Side-chain swaps in a minibinder against a pyrroline-5-carboxylate reductase dimerisation domain

A helical surface that mixes charged and nonpolar side chains poses a chemical problem: a binder must displace water from it while compensating any polar groups it buries. The target here, a bacterial pyrroline-5-carboxylate reductase dimerisation domain-containing protein, presents such a surface to an 89-residue minibinder.

Target sequence: MESFSQPHRTAKYYRRTEIDIFTGFGVAGPNYIYYFIESLTDAGVLAGLPRPQATEVVLENLLGAVEMLRQSQKHPRQLLDINNSPAGVGIYGLYELNNSDFAAGLQRSVLAAVRRTRELGQR

Starting binder: MPPEDAQHILRNFLGILAEERRETREHAGLSPENLRKLDQAFADTGRKLEATANQLGETDDPAETRRLMFLMLRQHPALMGIVADLKNS

This is the structural model for those sequences.
């Protein structure tokens, strides 16, 4: 019976299911990022920006978000809280995103990619 | 990482590559020269993945394990870039 004083006993390697998830999630990962960048860019154009400017804003925000996460070591939830003022611009937009199928769609997509990875690894 | 788990990761990547190579050969209409380049790109990537998986199976250091797994992962978009170039040439 193992002691609970060492909760990270699997830190050196991955279980079989984690390996398949790593591969499928990782290989499909750039697709979700490109899809998100394009979708945000399209939304900026819908709001009235020329596409080159909308693209630049999206890319700069993406770079800044990654930098902030790595430098601060804060959870994305904490950074969302910090970035939103009461009744401000950000919270109104976030409210609409939270009422959409965005998160569930990402979840289903990742699970499909992992399932496909298992299928192809069995060949 | 146990060598059998590293080989399992390798098998997953090779399975993905094999399907992508097959689909591209069937649907992209590549010239004979670009088919040769396609096959070479997939073979080169497969050798890199195999070498990295072998290193992965020989280390127990968590930082080295992480580095090697992401090195394997980065091979896929690099290969897809090459494939895209061949489709446009």

Nothing here is measured in a laboratory; structures and outcomes alike are computed predictions. Each round applies one or more swaps to the incumbent, the best design so far. Swapped positions always belong to the binder.

Round 1 combines T24I, M69R and A78N. Met69, in helix 3, rests against target Tyr14 and Phe22, while Thr24 and Ala78 make no stable contact with the target. The sequence containing these swaps is predicted to bind more tightly and becomes the incumbent, carrying all three forward. Arg69 leaves target Tyr14, keeps Phe22 and forms a salt bridge with Glu18, while binder Asp5 gains a bridge to target Arg15. The new charge pairs are a plausible cause, although this round alone cannot separate the swaps.

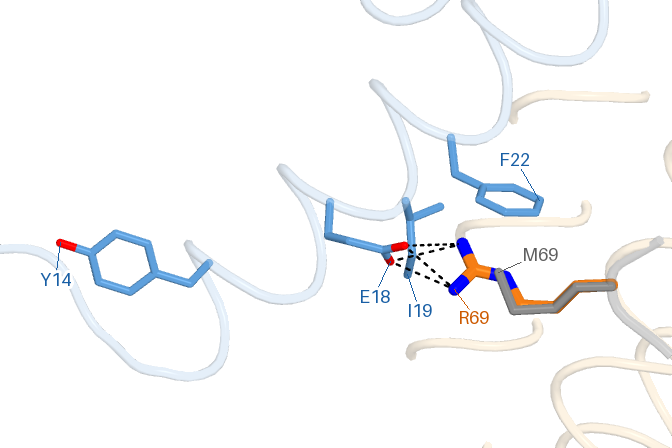
M69R beside target Tyr14, Glu18, Ile19 and Phe22, with the old side chain gray, the new one orange and target residues blue. Only one of the repeated predictions is pictured each time, with dashes for its possible hydrogen bonds; the discussion ignores those that don't recur across predictions.

Round 2 makes P77R, at a helix 3 proline with no lasting target contact. The modelled interface is likely better than the incumbent's, and the swap is kept. Arg77 does not engage the target either, but binder Ile16 replaces His76 against target Val27. Removing a proline may let the helix settle differently, so the benefit is probably indirect.

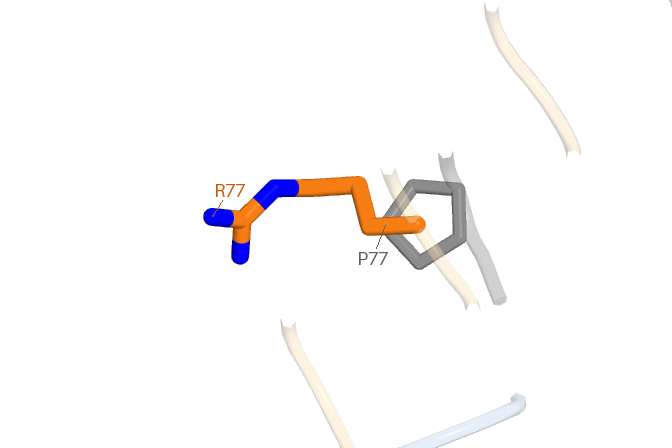
P77R, with no target residue near enough to draw.

Round 3 applies R69M to the arginine that pairs with target Glu18 and lies against Phe22. In a word, the prediction is worse. Methionine touches target Tyr14 and Phe22 again, but the Glu18 bridge disappears, as does the one from binder Asp5 to target Arg15. This reversal isolates position 69 and suggests that charge pairing there is worth more than the extra nonpolar contact.

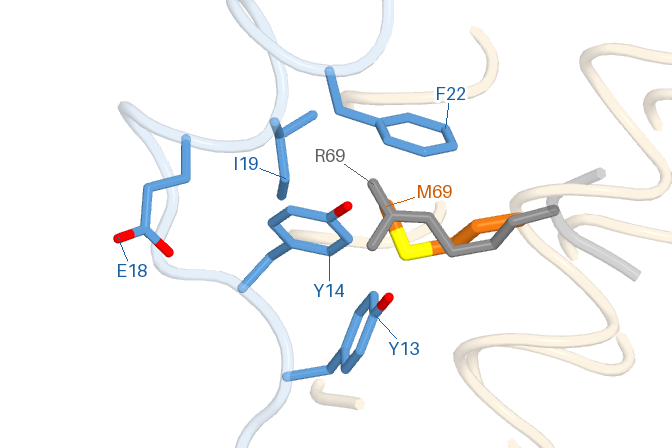
R69M near target Tyr14, Glu18, Ile19 and Phe22.

Round 4 tests L35I in helix 2, where the leucine has no steady partner on the target. In this binder, the swap is not expected to alter binding, and Leu35 stays. Isoleucine also remains out of contact, consistent with a conservative change outside the interface.

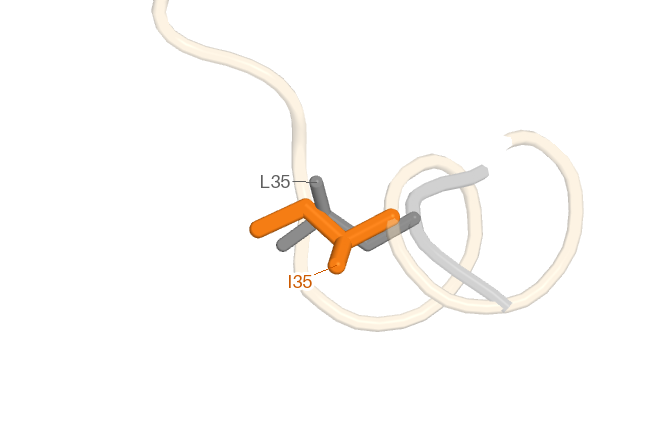
L35I, with no target residue in drawing range.

Round 5 introduces R69V, again replacing the side chain that meets target Glu18 and Phe22. Due to this swap, the predicted interaction is severely undermined. Valine retains Phe22, but the same two salt bridges are lost as with methionine. The larger penalty may reflect valine's short, branched side chain, which does not reach target Tyr14 and suits a helix less well.

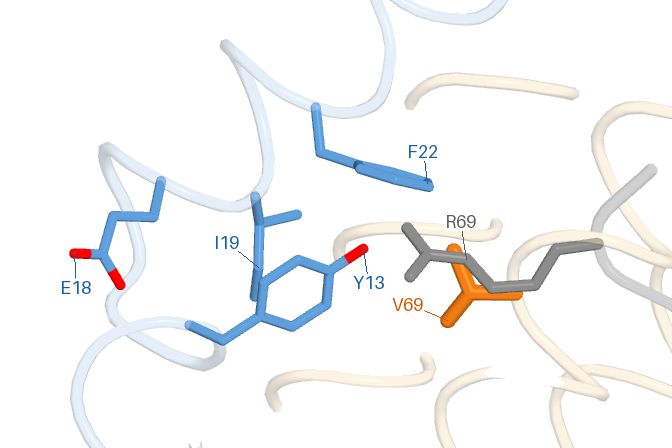
R69V near target Tyr13, Glu18, Ile19 and Phe22.

Round 6 combines G15L, E19R and L73I. In helix 1, Gly15 grazes target Leu120, and Glu19 touches that leucine while bridging to target Arg116 and Arg123. In helix 3, Leu73 covers target Phe22, Gly26 and Val27. The resulting sequence is predicted to bind more loosely. Leu15 adds little, Arg19 puts a positive charge near target Arg116, and Ile73 misses Val27. Binder Asn12 also slips off target Thr23 and Thr117. Charge repulsion and poorer packing are both plausible causes, but their shares are unknown.

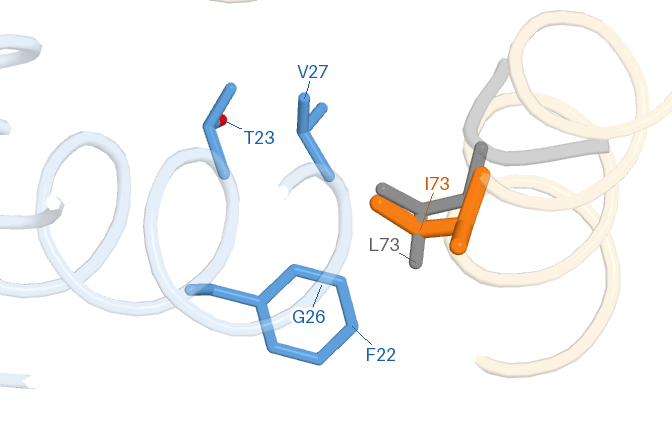
L73I beside target Phe22, Thr23, Gly26 and Val27.

Round 7 makes L73A alone, changing the leucine that spans target Phe22, Gly26 and Val27. The computed interface is likely far worse than the incumbent's. Alanine only brushes Gly26, and a renewed contact between binder His76 and target Val27 does not compensate. Because glycine has no side chain, the target probably has a hollow here that the binder needs to fill.

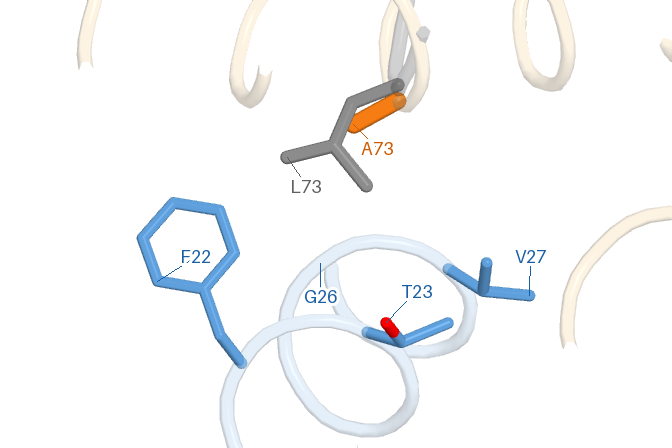
L73A beside target Phe22, Thr23, Gly26 and Val27.

Round 8 tests H8E in helix 1, where histidine lies against target Arg16 and Ile19 and hydrogen-bonds to Asp20. The predicted verdict is simply worse. Glutamate keeps only a marginal contact with Ile19, and neighbouring interactions rearrange, with binder Asp5 losing its bridge to target Arg15. A carboxylate is presumably a poor partner for Asp20, since it shares that residue's charge and cannot donate a hydrogen bond.

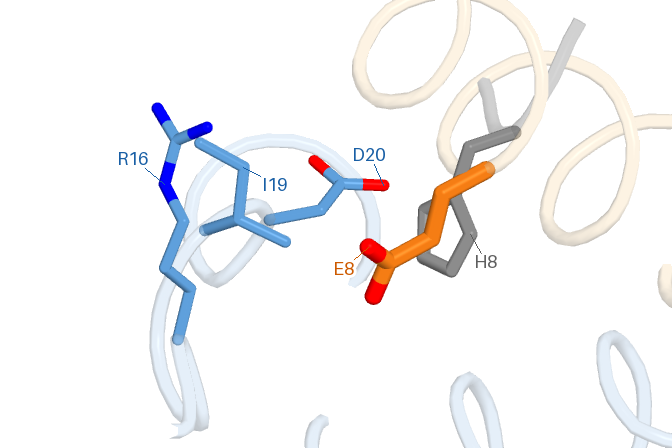
H8E near target Arg16, Ile19 and Asp20.

Round 9 applies L73E to the leucine seated on target Phe22, Gly26 and Val27. In this binder, the swap sharply reduces predicted binding. Glutamate stays over Gly26 and makes a modelled hydrogen bond to the Val27 backbone, but gives up the packing against Phe22 and Val27. One polar contact seems unable to repay the cost of placing an acid on this nonpolar patch.

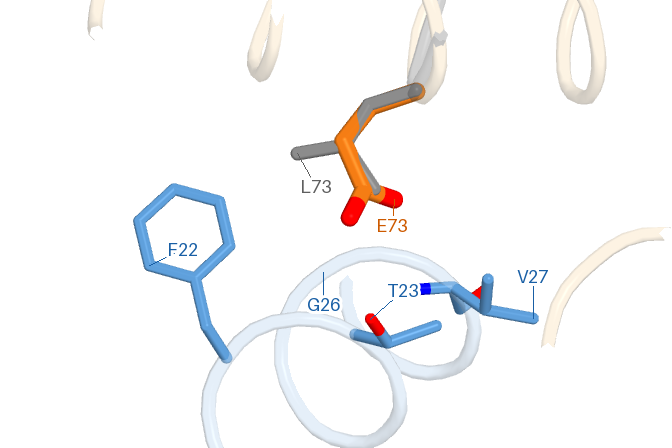
L73E beside target Phe22, Thr23, Gly26 and Val27.

Round 10 introduces F13R in helix 1, where the aromatic ring contacts target Thr23 and Val27. Owing to this swap, the modelled interaction is weakened. Arginine keeps only Val27; binder Asn12 also loses target Thr23, and binder His8 loses target Ile19. A rigid, nonpolar ring probably covers this surface better than a flexible, charged chain.

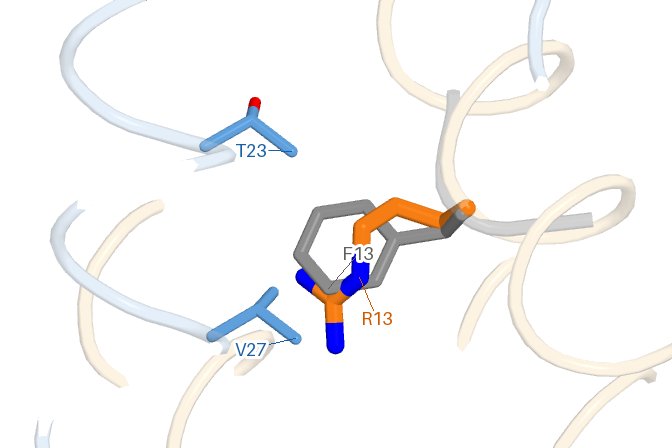
F13R near target Thr23 and Val27.

Round 11 makes E4A early in helix 1, where Glu4 has a backbone hydrogen bond to target Arg16. The sequence containing it is predicted to bind with about the same tightness, and the incumbent stands. Alanine preserves the bond, which suggests that the glutamate side chain contributes little.

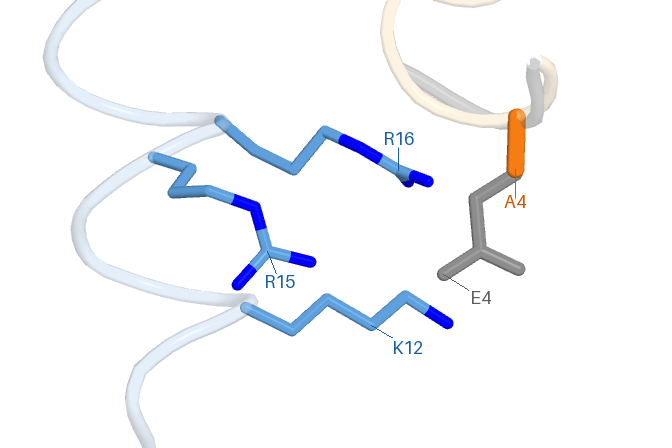
E4A near target Lys12, Arg15 and Arg16.

Round 12 combines D5G, R69L and F70D. Asp5, in helix 1, bridges to target Arg15 and Arg16 and touches Ile19. Arg69 pairs with target Glu18, and both it and its helix 3 neighbour Phe70 contact target Phe22. The predicted interface is likely much poorer than the incumbent's. Gly5 scarcely reaches Ile19, Leu69 keeps only Phe22, and Asp70 has no stable partner. Lost salt bridges and lost aromatic packing probably add up, though no single swap can be assigned the blame.

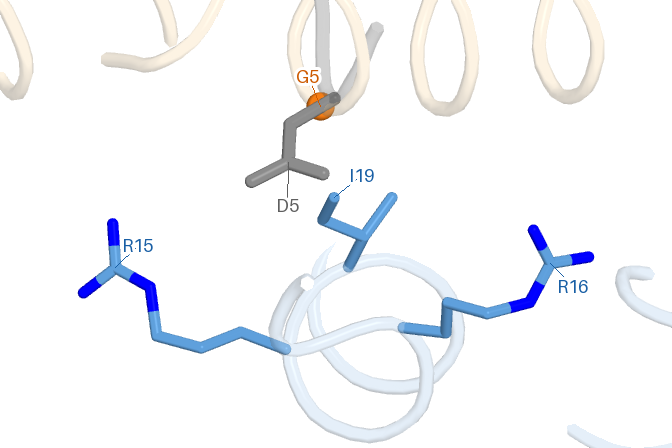
D5G near target Arg15, Arg16 and Ile19.

Round 13 combines N12H, E19I and R69L. Asn12, in helix 1, hydrogen-bonds to target Asp20 and fits against Thr23 and Thr117. Binder Glu19 pairs with target Arg116 and Arg123, and Arg69 with target Glu18. In short, the prediction is far worse. The binder can no longer be placed reliably on the target, so its new contacts are unknown. Removing charge pairs from both contacting helices while enlarging residue 12 could account for this, but the causes cannot be separated.

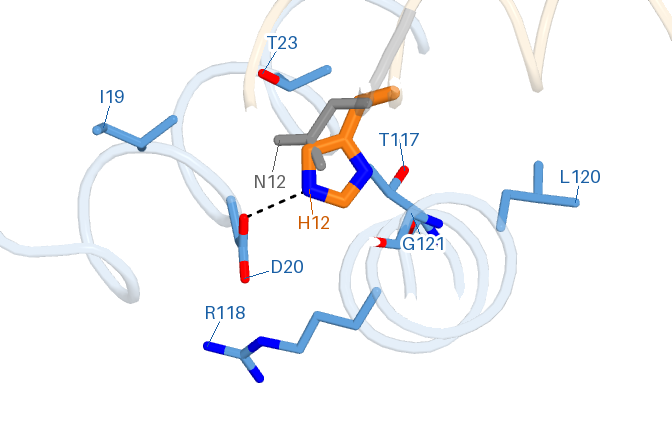
N12H with target residues including Asp20, Thr23, Thr117 and Leu120.

Round 14 tests E4Y at the residue joined to target Arg16 by a backbone hydrogen bond. In this binder, the swap leaves expected binding essentially unaltered and is not adopted. Tyrosine leans on target Ile19 and binder Ile9 reaches target Phe22, while binder Asp5 loses its Ile19 contact and its Arg15 bridge. The gains and losses may cancel.

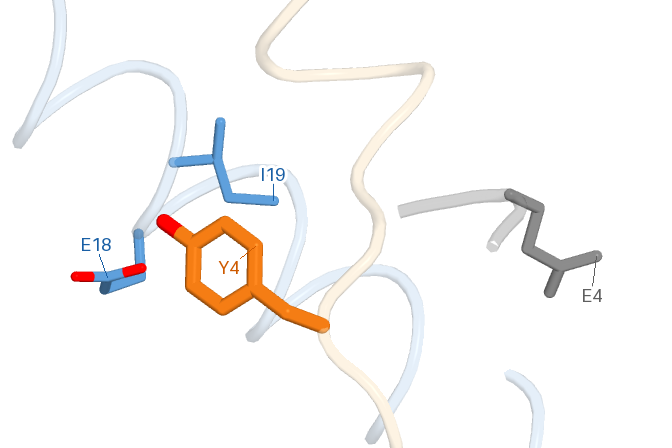
E4Y near target Glu18 and Ile19, with the old binder laid onto the new pose.

Round 15 applies D5W to the aspartate that pairs with target Arg15 and Arg16 and touches Ile19. Due to this swap, the computed interaction is undermined. Tryptophan gives up those contacts and lies against target Lys12 instead. Beside two arginines, a small acid appears more useful than a large ring.

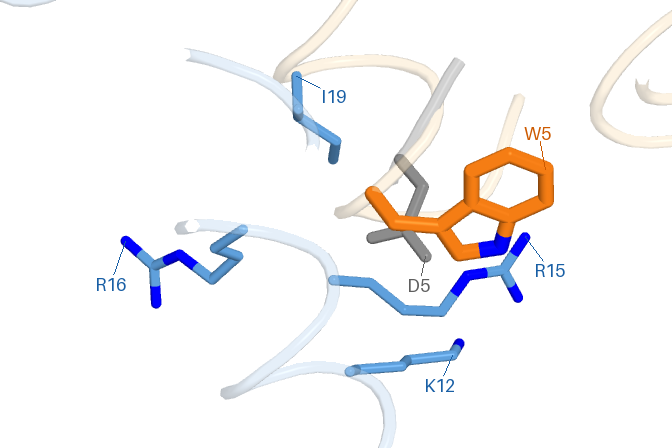
D5W near target Lys12, Arg15, Arg16 and Ile19.

Round 16 makes P2E in the N-terminal loop, where proline just skims target Arg15. The new sequence is predicted to bind about as tightly as before, so Pro2 stays. Glutamate is equally peripheral and forms no salt bridge, perhaps because the chain end is too mobile to hold it in place.

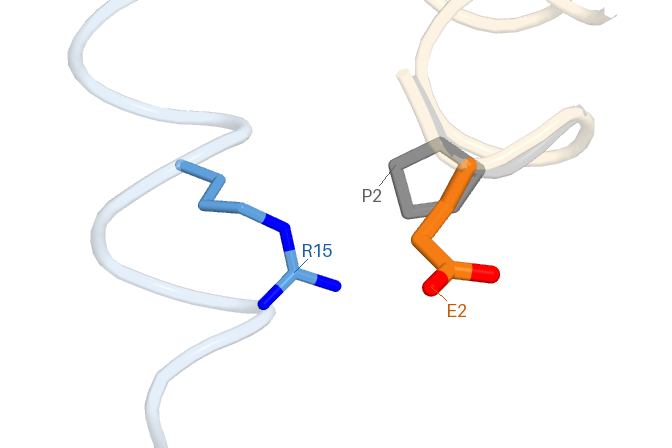
P2E near target Arg15.

Round 17 introduces L73P at the helix 3 contact with target Phe22, Gly26 and Val27. The modelled interface is likely worse than the incumbent's. Proline touches only Gly26 and may strain the helix. Binder Ile16, His76 and Arg77 pick up target Leu120, Val27 and Pro30, respectively, which might explain why the penalty is smaller than with alanine or glutamate.

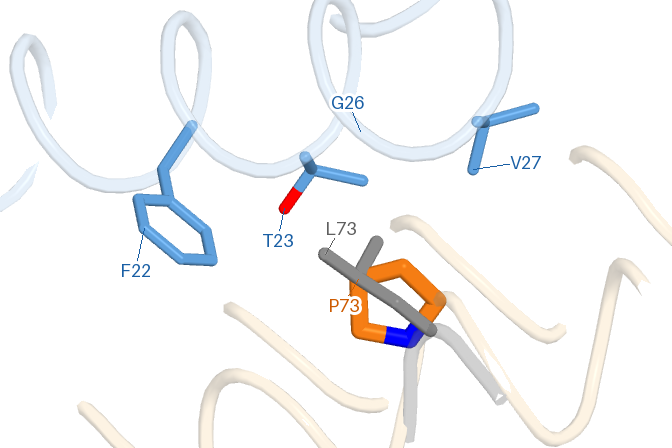
L73P beside target Phe22, Thr23, Gly26 and Val27.

Round 18 tests L71K, at a helix 3 leucine without a persistent target contact. In a word, the prediction is neutral, and the incumbent is retained. Lysine likewise finds no partner on the target. Binder Glu4 gains a salt bridge to target Arg15, apparently without net benefit.

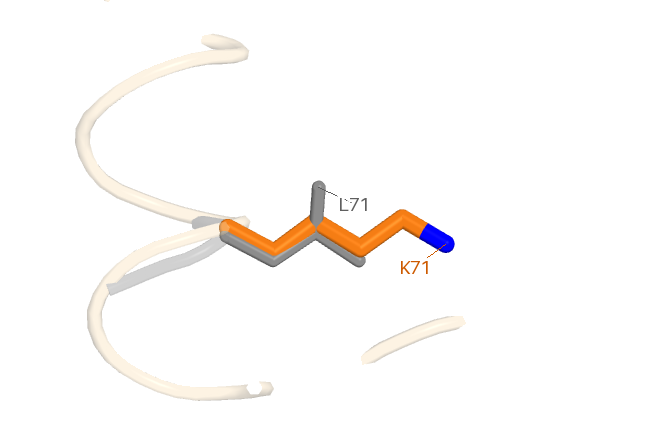
L71K, with no target residue close enough to show.

Round 19 makes I9M in helix 1, where isoleucine rests on target Ile19. In this binder, the swap boosts predicted binding and is kept. Methionine holds Ile19 and extends to target Phe22. Its longer, unbranched chain probably helps enclose the ring that binder Arg69, Phe70 and Leu73 already contact.

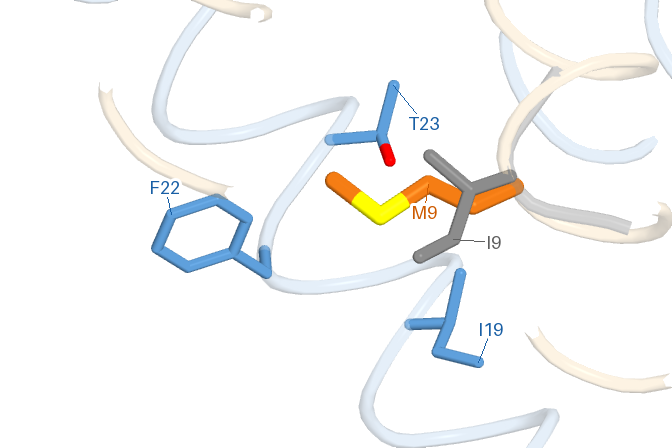
I9M near target Ile19, Phe22 and Thr23.

The best design overall carries I9M, T24I, M69R, P77R and A78N. Its interface is modelled with confidence, and it is predicted to bind far better than the starting binder.

Final binder: MPPEDAQHMLRNFLGILAEERREIREHAGLSPENLRKLDQAFADTGRKLEATANQLGETDDPAETRRLRFLMLRQHRNLMGIVADLKNS

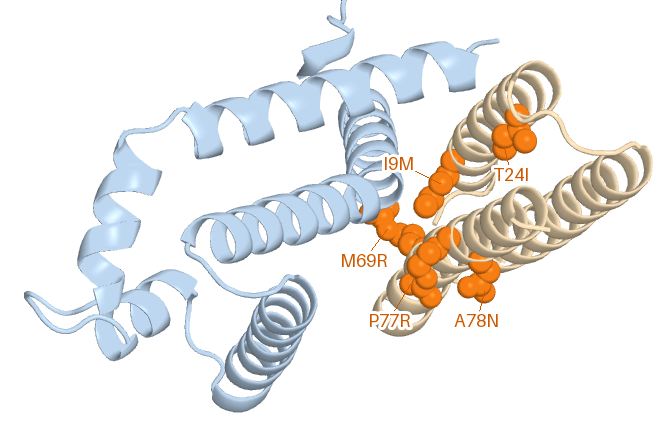
The whole final complex, with the target pale blue, the binder pale orange and side chains that differ from the start as orange spheres.

The predictions favor a binder whose helices 1 and 3 cover target Ile19, Phe22, Thr23, Gly26 and Val27 with nonpolar side chains. Leucine is the preferred residue among those tried at binder position 73, as are phenylalanine at 13 and methionine at 9. Around this core they favor matched polar groups: arginine at 69 for target Glu18, aspartate at 5 for target Arg15 and Arg16, and histidine at 8 for target Asp20. Binder Asn12, Glu19 and Phe70 also look worth keeping, although they are changed only in combination with other swaps. Arginine is preferred to proline at 77, while positions 2, 4, 35 and 71 tolerate the swaps tried without gain. The predictions argue against shrinking or charging the nonpolar core, removing the salt bridges at positions 5 and 69, and facing a charged target residue with a like charge.